Scientist: The target is a DOMON-like domain-containing protein from Stakelama, with the sequence: MQLALSCHPDTPQSALSGITVTISPRRGACLSLSFRARGEVDAICWPGTEPRGEGPWTRADELWRHSCFEAFIARADAPGYREINLAMSDKWAGYRFSGYRADTARADDVALLAGKWRRLPERAELHALIELPPEYRRSDLMVGLSAVIEAKDGAKSYWALRHPAGSPDFHHADCFAARIAAPEAA

The starting minibinder is: DRKLLRRLIKRKYKYEDPGYDDDVFYLWISQLEEIVEMIEDGVPDEEIEEAIERMIEEYLEAVRRSRR

A model of the two together, with the target as the first chain:
Amino acid sequence: MQLALSCHPDTPQSALSGITVTISPRRGACLSLSFRARGEVDAICWPGTEPRGEGPWTRADELWRHSCFEAFIARADAPGYREINLAMSDKWAGYRFSGYRADTARADDVALLAGKWRRLPERAELHALIELPPEYRRSDLMVGLSAVIEAKDGAKSYWALRHPAGSPDFHHADCFAARIAAPEAA
Amino acid sequence: DRKLLRRLIKRKYKYEDPGYDDDVFYLWISQLEEIVEMIEDGVPDEEIEEAIERMIEEYLEAVRRSRR
């Protein structure tokens, strides 16, 4: 499925015409995502020095301080969620929460199995294959997709499938706006 | 399972992609998704490994074409 992110109205920007995310058909406990930002790619402050990357990927914290893409994954039938951050610098992060911003910890039960990204004059693309916890295999998922975009002019914009009222808040349940059915039993 | 998936993906990634070509980028994605599909469909390990060998050759050919 292909989904469009909305720029938060309190964080206007002019560099990008849009951000879309493609979610591939779900297979087991894996989630495959393609982020695509279109527009004036060179007007964005990207965290890496290279125009492309394919790993090796390493974990880093606080990727949201600069331009990055994010996925929030919850089971529809259980509390808590995982946050995955992906940067065009071959850096990623995975966190677990027991509820809204609660009991934050590094998630050792998620992994970035593969990732590849590139920047072109009019589009920036990142593809990621994410391994989810085994218990996610049989559940419907509620997914939030988002991006933090830092422009070279200093403006920061916050993009999500859906925004709650008030300031940008990607952890808010309203942002988990994509439902992905559990795969049929194998 | 998890270990098989990681091992097969690492084997595919042994060959670096030097270019920005659309054909190479999207082939990489489609081959990755096919590997995951075969694992989840219970395809025997040896058949998956044979498919990966063909995928590697197809990928390297696409890279060579992108450099012309």

Colleague: All structures and binding effects here are computed predictions, not experimental measurements.

Scientist: The first trial makes W28H and I29W in the binder's second helix. What happens?

Colleague: The design ranks far worse than the start, which remains the incumbent. Originally, binder W28 lies against target A114, G115, K116 and H127, and binder I29 also meets H127. With both substitutions, the binder has no reliable placement on the target, so there are no new contacts to interpret and neither change can be blamed alone.

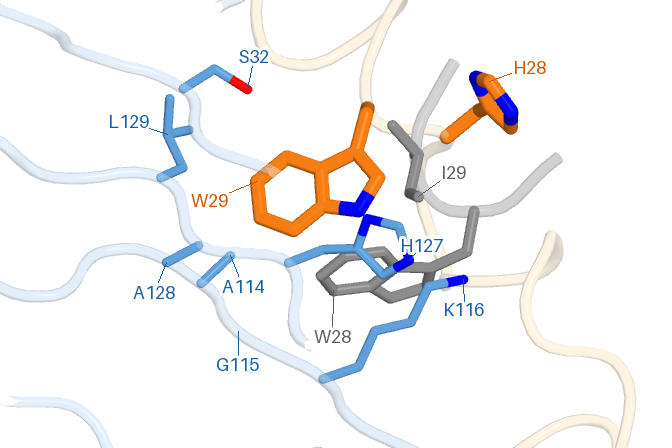
Binder W28H and I29W near target A114, G115, K116 and H127, with old side chains gray, new ones orange and target residues blue. Here and below, any dashes link polar atoms that lie close in one sampled model; the text goes by what most predictions agree on, which may be fewer bonds.

Scientist: What about R2M in the first helix, together with I52Q in the third?

Colleague: This pair is predicted to bind far more tightly and becomes the incumbent. Binder R2 has a salt bridge with target E131. Methionine gives that up but stays against E131 and also reaches target L113, a suitable partner for a nonpolar chain. Binder E40 gains a hydrogen bond to the target's A29 backbone, while some other contacts of the second helix drop away. Binder position 52 has no lasting target contact before or after, but it could affect the fold, so the credit belongs to the pair.

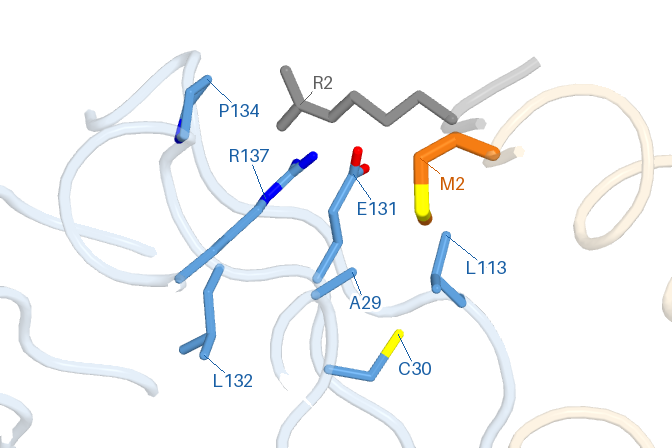
Binder R2M beside target L113 and E131.

Scientist: How does D22E, early in the second helix, fare?

Colleague: The modelled interaction gets much weaker. Binder D22 forms salt bridges with target R118 and R123, whereas glutamate keeps only R123. Binder Y26 also stops resting against target E125. The charge is unchanged, so the extra methylene probably puts the carboxylate in a poorer position between the arginines.

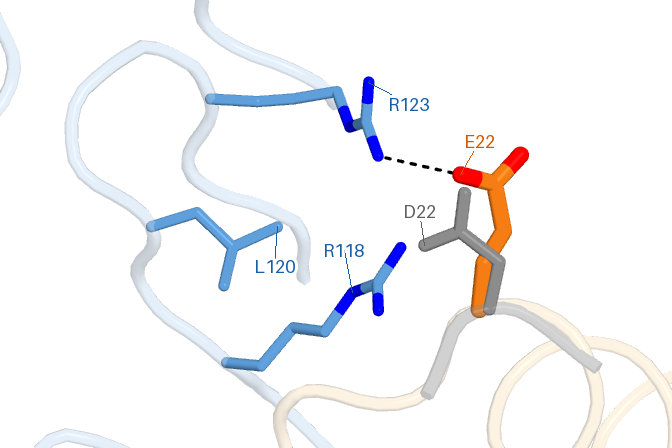
Binder D22E with target R118, L120 and R123.

Scientist: And D22W combined with E37K, farther along that helix?

Colleague: That ranks worse than the incumbent. The tryptophan spreads over target R118, L120, R123 and E125, but cannot make the aspartate's salt bridges. Binder E37 only grazes target R27 in this incumbent, and lysine settles against it, placing like charges near each other. Either change could contribute to the loss.

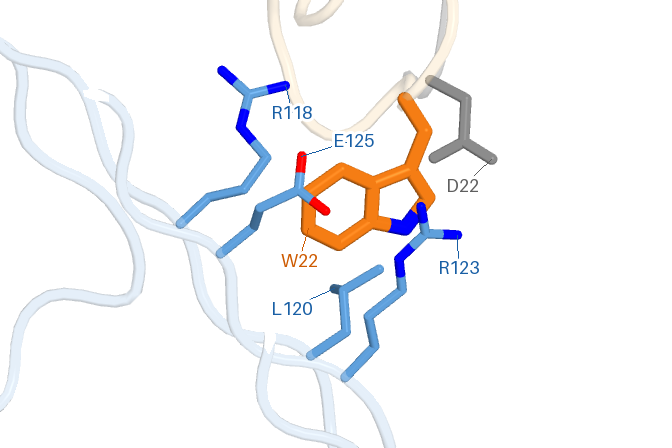
Binder D22W among target R118, L120, R123 and E125.

Scientist: What does L32Q do in the middle of the second helix?

Colleague: Its predicted effect is negative. Binder L32 sits against target A114 and L129, while glutamine finds no consistent partner. Binder M2 and V36 pick up contacts elsewhere, but these do not compensate. A polar amide seems a poor match for this nonpolar patch on the target's strands.

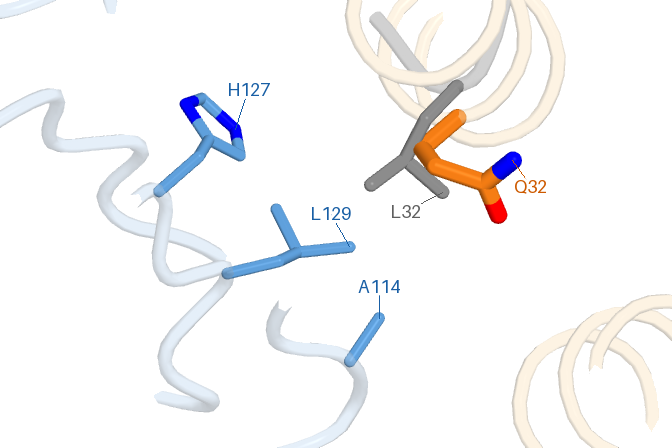
Binder L32Q near target A114, H127 and L129.

Scientist: Next door is E33Y. How does it compare?

Colleague: It ranks about the same, and the incumbent stays. Binder E33 hydrogen-bonds to target S24 and S32. Tyrosine instead lies along target S24, P25 and R27 and bonds to the P25 backbone, while binder E40 loses its bond to target A29. The gains and losses appear to cancel.

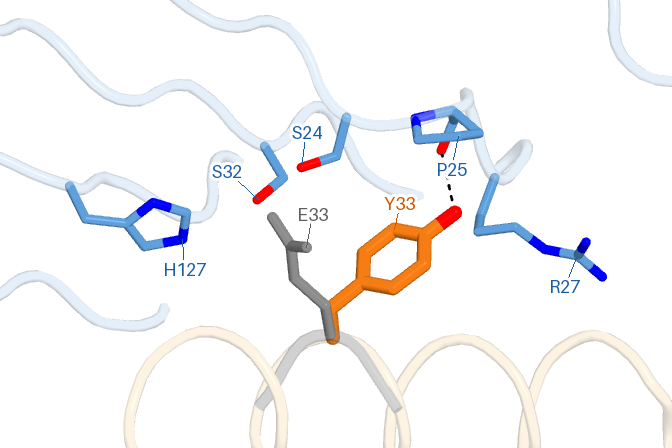
Binder E33Y with target S24, P25, R27 and S32.

Scientist: What happens with I29W by itself?

Colleague: The modelled interaction gets stronger, and I29W joins R2M and I52Q in the incumbent. Isoleucine touches only target H127. The larger indole extends across target A114, G115, K116, H127, A128 and L129, and hydrogen-bonds to target S32. Meanwhile, binder E16 replaces D17 as the salt-bridge partner of target K116.

A broad ring with a hydrogen-bond donor seems well suited to this strand surface. That casts suspicion on W28H, or the combination, in the first trial, although the background there also differs.

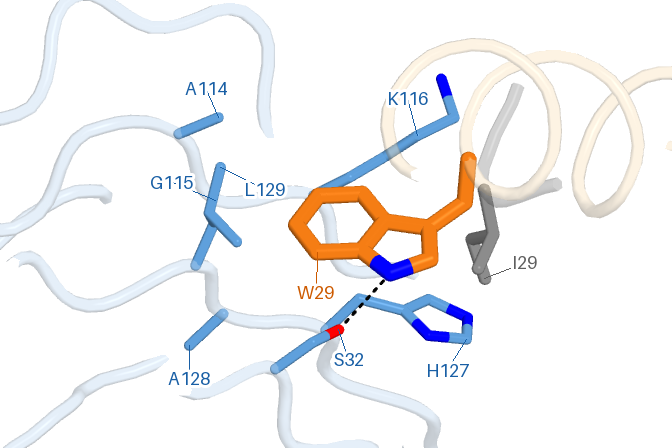
Binder I29W among target S32, A114, G115, K116, H127, A128 and L129.

Scientist: How about Y20E, in the loop before the second helix?

Colleague: Predicted binding is essentially unchanged, so the substitution is not kept. Binder Y20 leans on target P51 and R52, and its backbone hydrogen-bonds to target R118. Glutamate loses the ring's contacts but preserves the backbone bond. The ring may be dispensable, or a negative charge near these arginines may offset its removal.

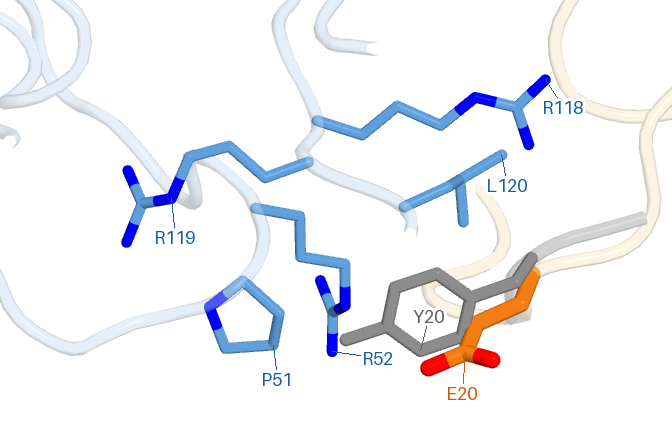
Binder Y20E near target P51, R52 and R118.

Scientist: Back in the second helix, what comes of E37V?

Colleague: The predicted effect is neutral, leaving the incumbent in place. Binder E37 now both touches target R27 and forms a salt bridge with it. Valine maintains contact without the charge, which suggests that this bridge adds little overall.

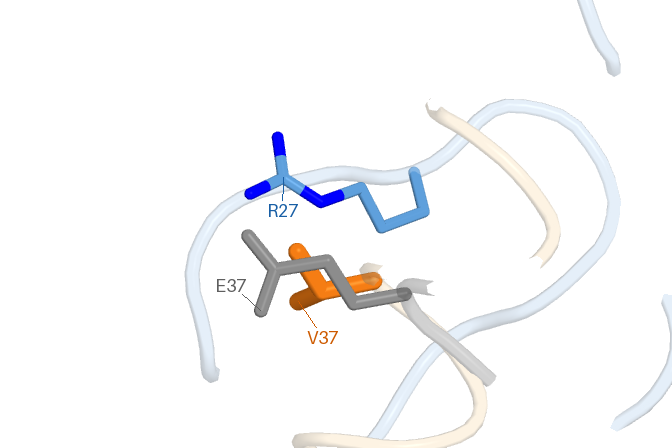
Binder E37V beside target R27.

Scientist: Suppose Y13F in the first helix is paired with Y20L in the loop.

Colleague: That design is predicted to bind more weakly. Phenylalanine lacks the hydroxyl through which binder Y13 bonds to the target's G115 backbone, and it rests on target A114 instead. Binder L20 keeps the backbone bond to target R118 and touches R52, R118 and L120, but not P51. Since position 20 tolerates glutamate, the missing Y13 hydroxyl is a plausible cause, though this trial does not isolate it.

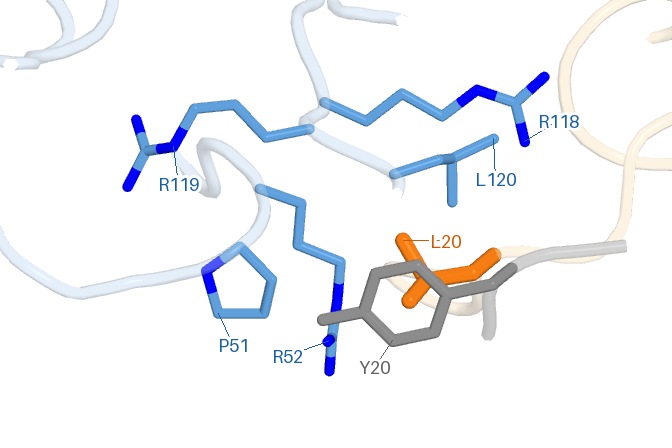
Binder Y20L with target P51, R52, R118 and L120.

Scientist: What is the result for L5F in the first helix with D21Q in the loop?

Colleague: It ranks far worse. Binder L5 only brushes target C30, L113 and L129, whereas phenylalanine presses against L113, A114 and L129. Binder position 21 hardly reaches target R118 with either side chain. The binder shifts, losing the contact of its R6 with target L113 and some loop contacts with target P51 and R52. The bulkier ring may push it out of register, but D21Q could also alter the loop.

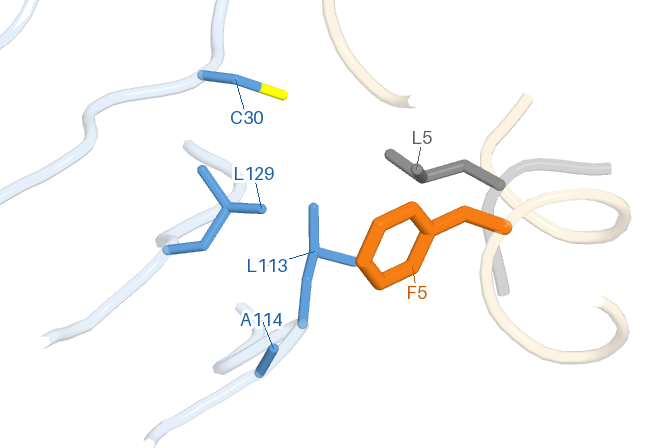
Binder L5F near target C30, L113, A114 and L129.

Scientist: And D22N with L32F, both in the second helix?

Colleague: The predicted effect is strongly negative. Asparagine still reaches target R118 and R123, but hydrogen bonds replace the salt bridges. At binder position 32, leucine's contact with target L129 gives way to phenylalanine's with A114, and the binder's loop contacts rearrange too. A cost from neutralizing D22 would fit the other trials at that position, but it cannot be separated from L32F.

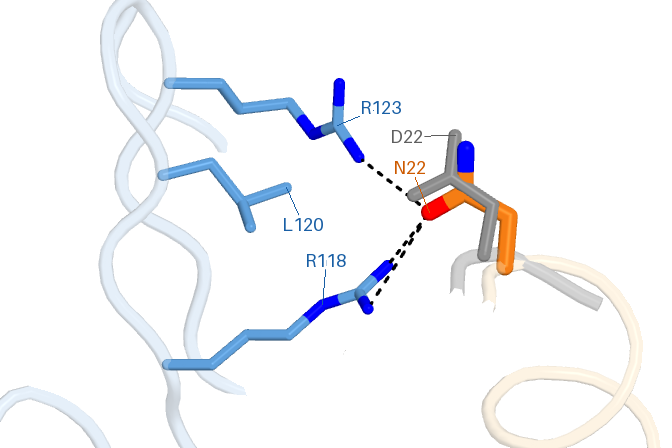
Binder D22N beside target R118, L120 and R123.

Scientist: How does V36F, later in that helix, turn out?

Colleague: The modelled interaction gets weaker. Valine and phenylalanine both meet target R27, C30 and L129, so the added bulk finds no new partner. Around it, binder W29 loses its bond to target S32, binder E37 loses its bridge to target R27, and binder E40 trades its bond to target A29 for a bridge to R137. The ring probably disturbs how the neighboring side chains sit.

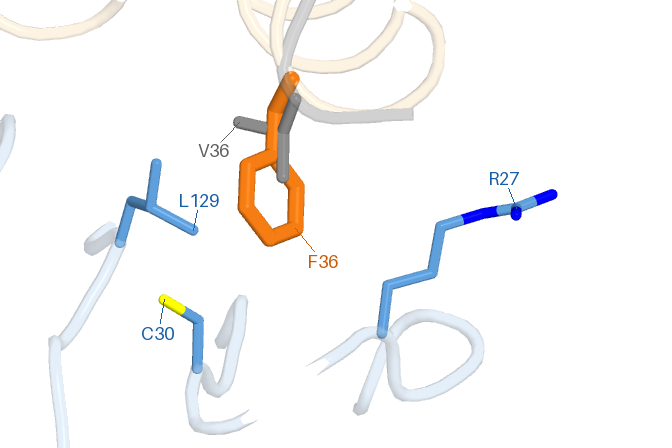
Binder V36F with target R27, C30 and L129.

Scientist: What about F25P, nearer the start of the helix?

Colleague: It ranks far below the incumbent. Binder F25 covers target K116, W117, R118 and H127, and with proline no dependable arrangement of the complex emerges. Proline removes the aromatic surface and lacks the backbone NH used in helical hydrogen bonding, so both packing and helix shape may suffer.

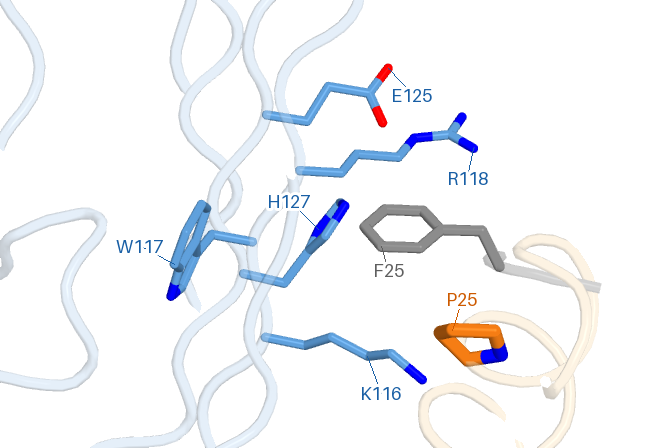
Binder F25P near target K116, W117, R118 and H127.

Scientist: What does E37P do toward the other end?

Colleague: This variant is predicted to bind far more weakly. Glutamate's contact and salt bridge with target R27 disappear, and proline makes no stable replacement. Binder W29 also loses its bond to target S32, and binder I9 leaves target A114. Because valine is tolerated here, helix distortion is a likelier explanation than the lost charge.

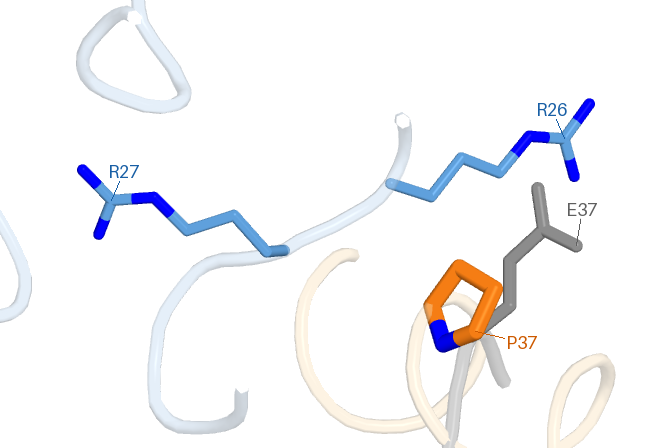
Binder E37P beside target R26 and R27.

Scientist: Returning to position 33, how does E33W compare?

Colleague: It ranks roughly level with the incumbent and is not carried forward. The hydrogen bonds to target S24 and S32 are exchanged for ring contacts with target S24, P25, R27, S32 and L129. As with tyrosine, there seems to be room for an aromatic group, with no net benefit.

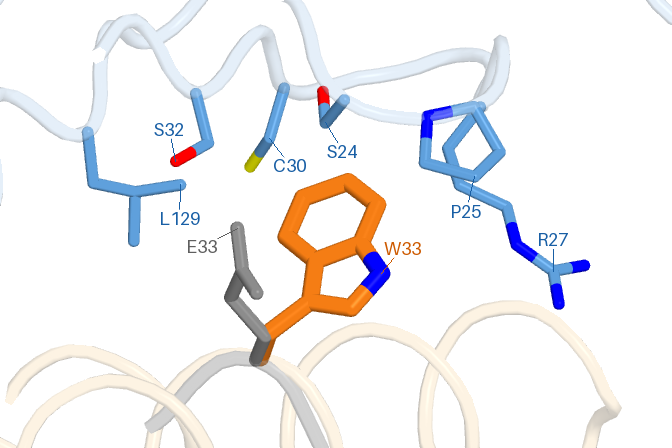
Binder E33W among target S24, P25, R27, S32 and L129.

Scientist: And L5R in the first helix?

Colleague: The modelled interaction becomes far weaker. Leucine's light touch on target C30, L113 and L129 is gone, and arginine holds no regular contact. Binder I9 loses target A114, and the binder's loop changes how it meets target R52 and K116. Leucine's slight contacts hardly explain so large a drop. A charge may be unwelcome beside this nonpolar patch, or leucine may support the binder's own fold.

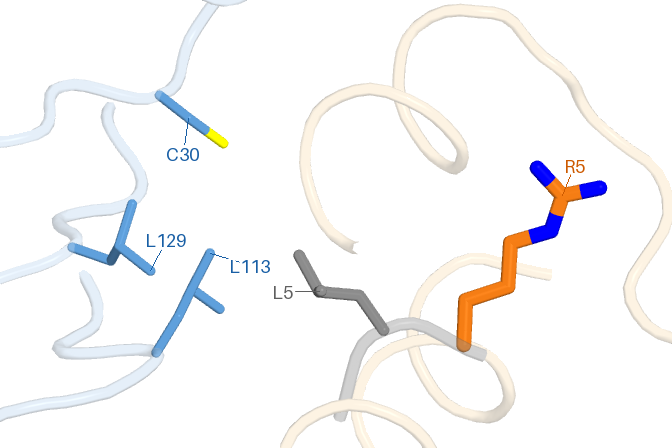
Binder L5R with target C30, L113 and L129.

Scientist: Which design is best overall?

Colleague: The one carrying R2M, I29W and I52Q. It ranks far better than the start, and its interface is predicted with confidence. Its sequence is: DMKLLRRLIKRKYKYEDPGYDDDVFYLWWSQLEEIVEMIEDGVPDEEIEEAQERMIEEYLEAVRRSRR

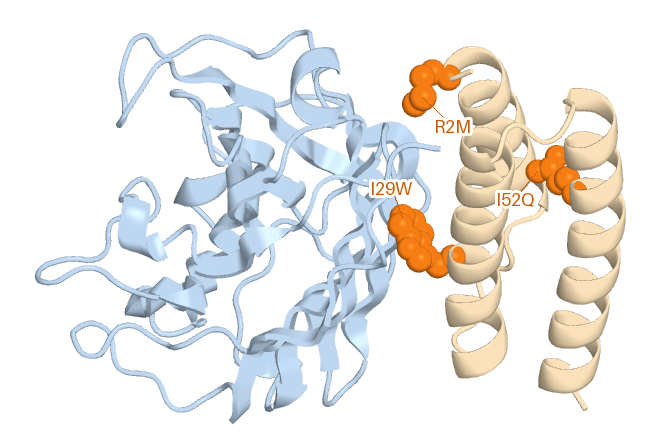
The whole final complex, with the target pale blue, the binder pale orange and the side chains from R2M, I29W and I52Q as orange spheres.

Scientist: So what does this target want from a binder?

Colleague: The predictions favor a helix that lays aromatic and nonpolar side chains across the target's strands, around A114 to R118 and H127 to L129. On the binder, that means F25, W28 and W29, with the clearest gain from W29, followed by a nonpolar leucine at 32 and a compact valine at 36. They also favor a short, negative aspartate at binder position 22, facing target R118 and R123.

In the binder's first helix, leucine is preferred at 5, and the Y13 hydroxyl is probably worth keeping. Methionine at 2 is supported only together with glutamine at 52. Binder positions 20, 33 and 37 are more forgiving, accepting glutamate, large aromatics and valine, respectively.

The predictions argue against proline at 25 or 37 in the interface helix, arginine at 5, a polar amide at 32, a bulky ring at 36, and lengthening or probably neutralizing D22. Extra bulk is favored at 29, where it reaches more of the target's strands, but more contact alone does not ensure tighter predicted binding.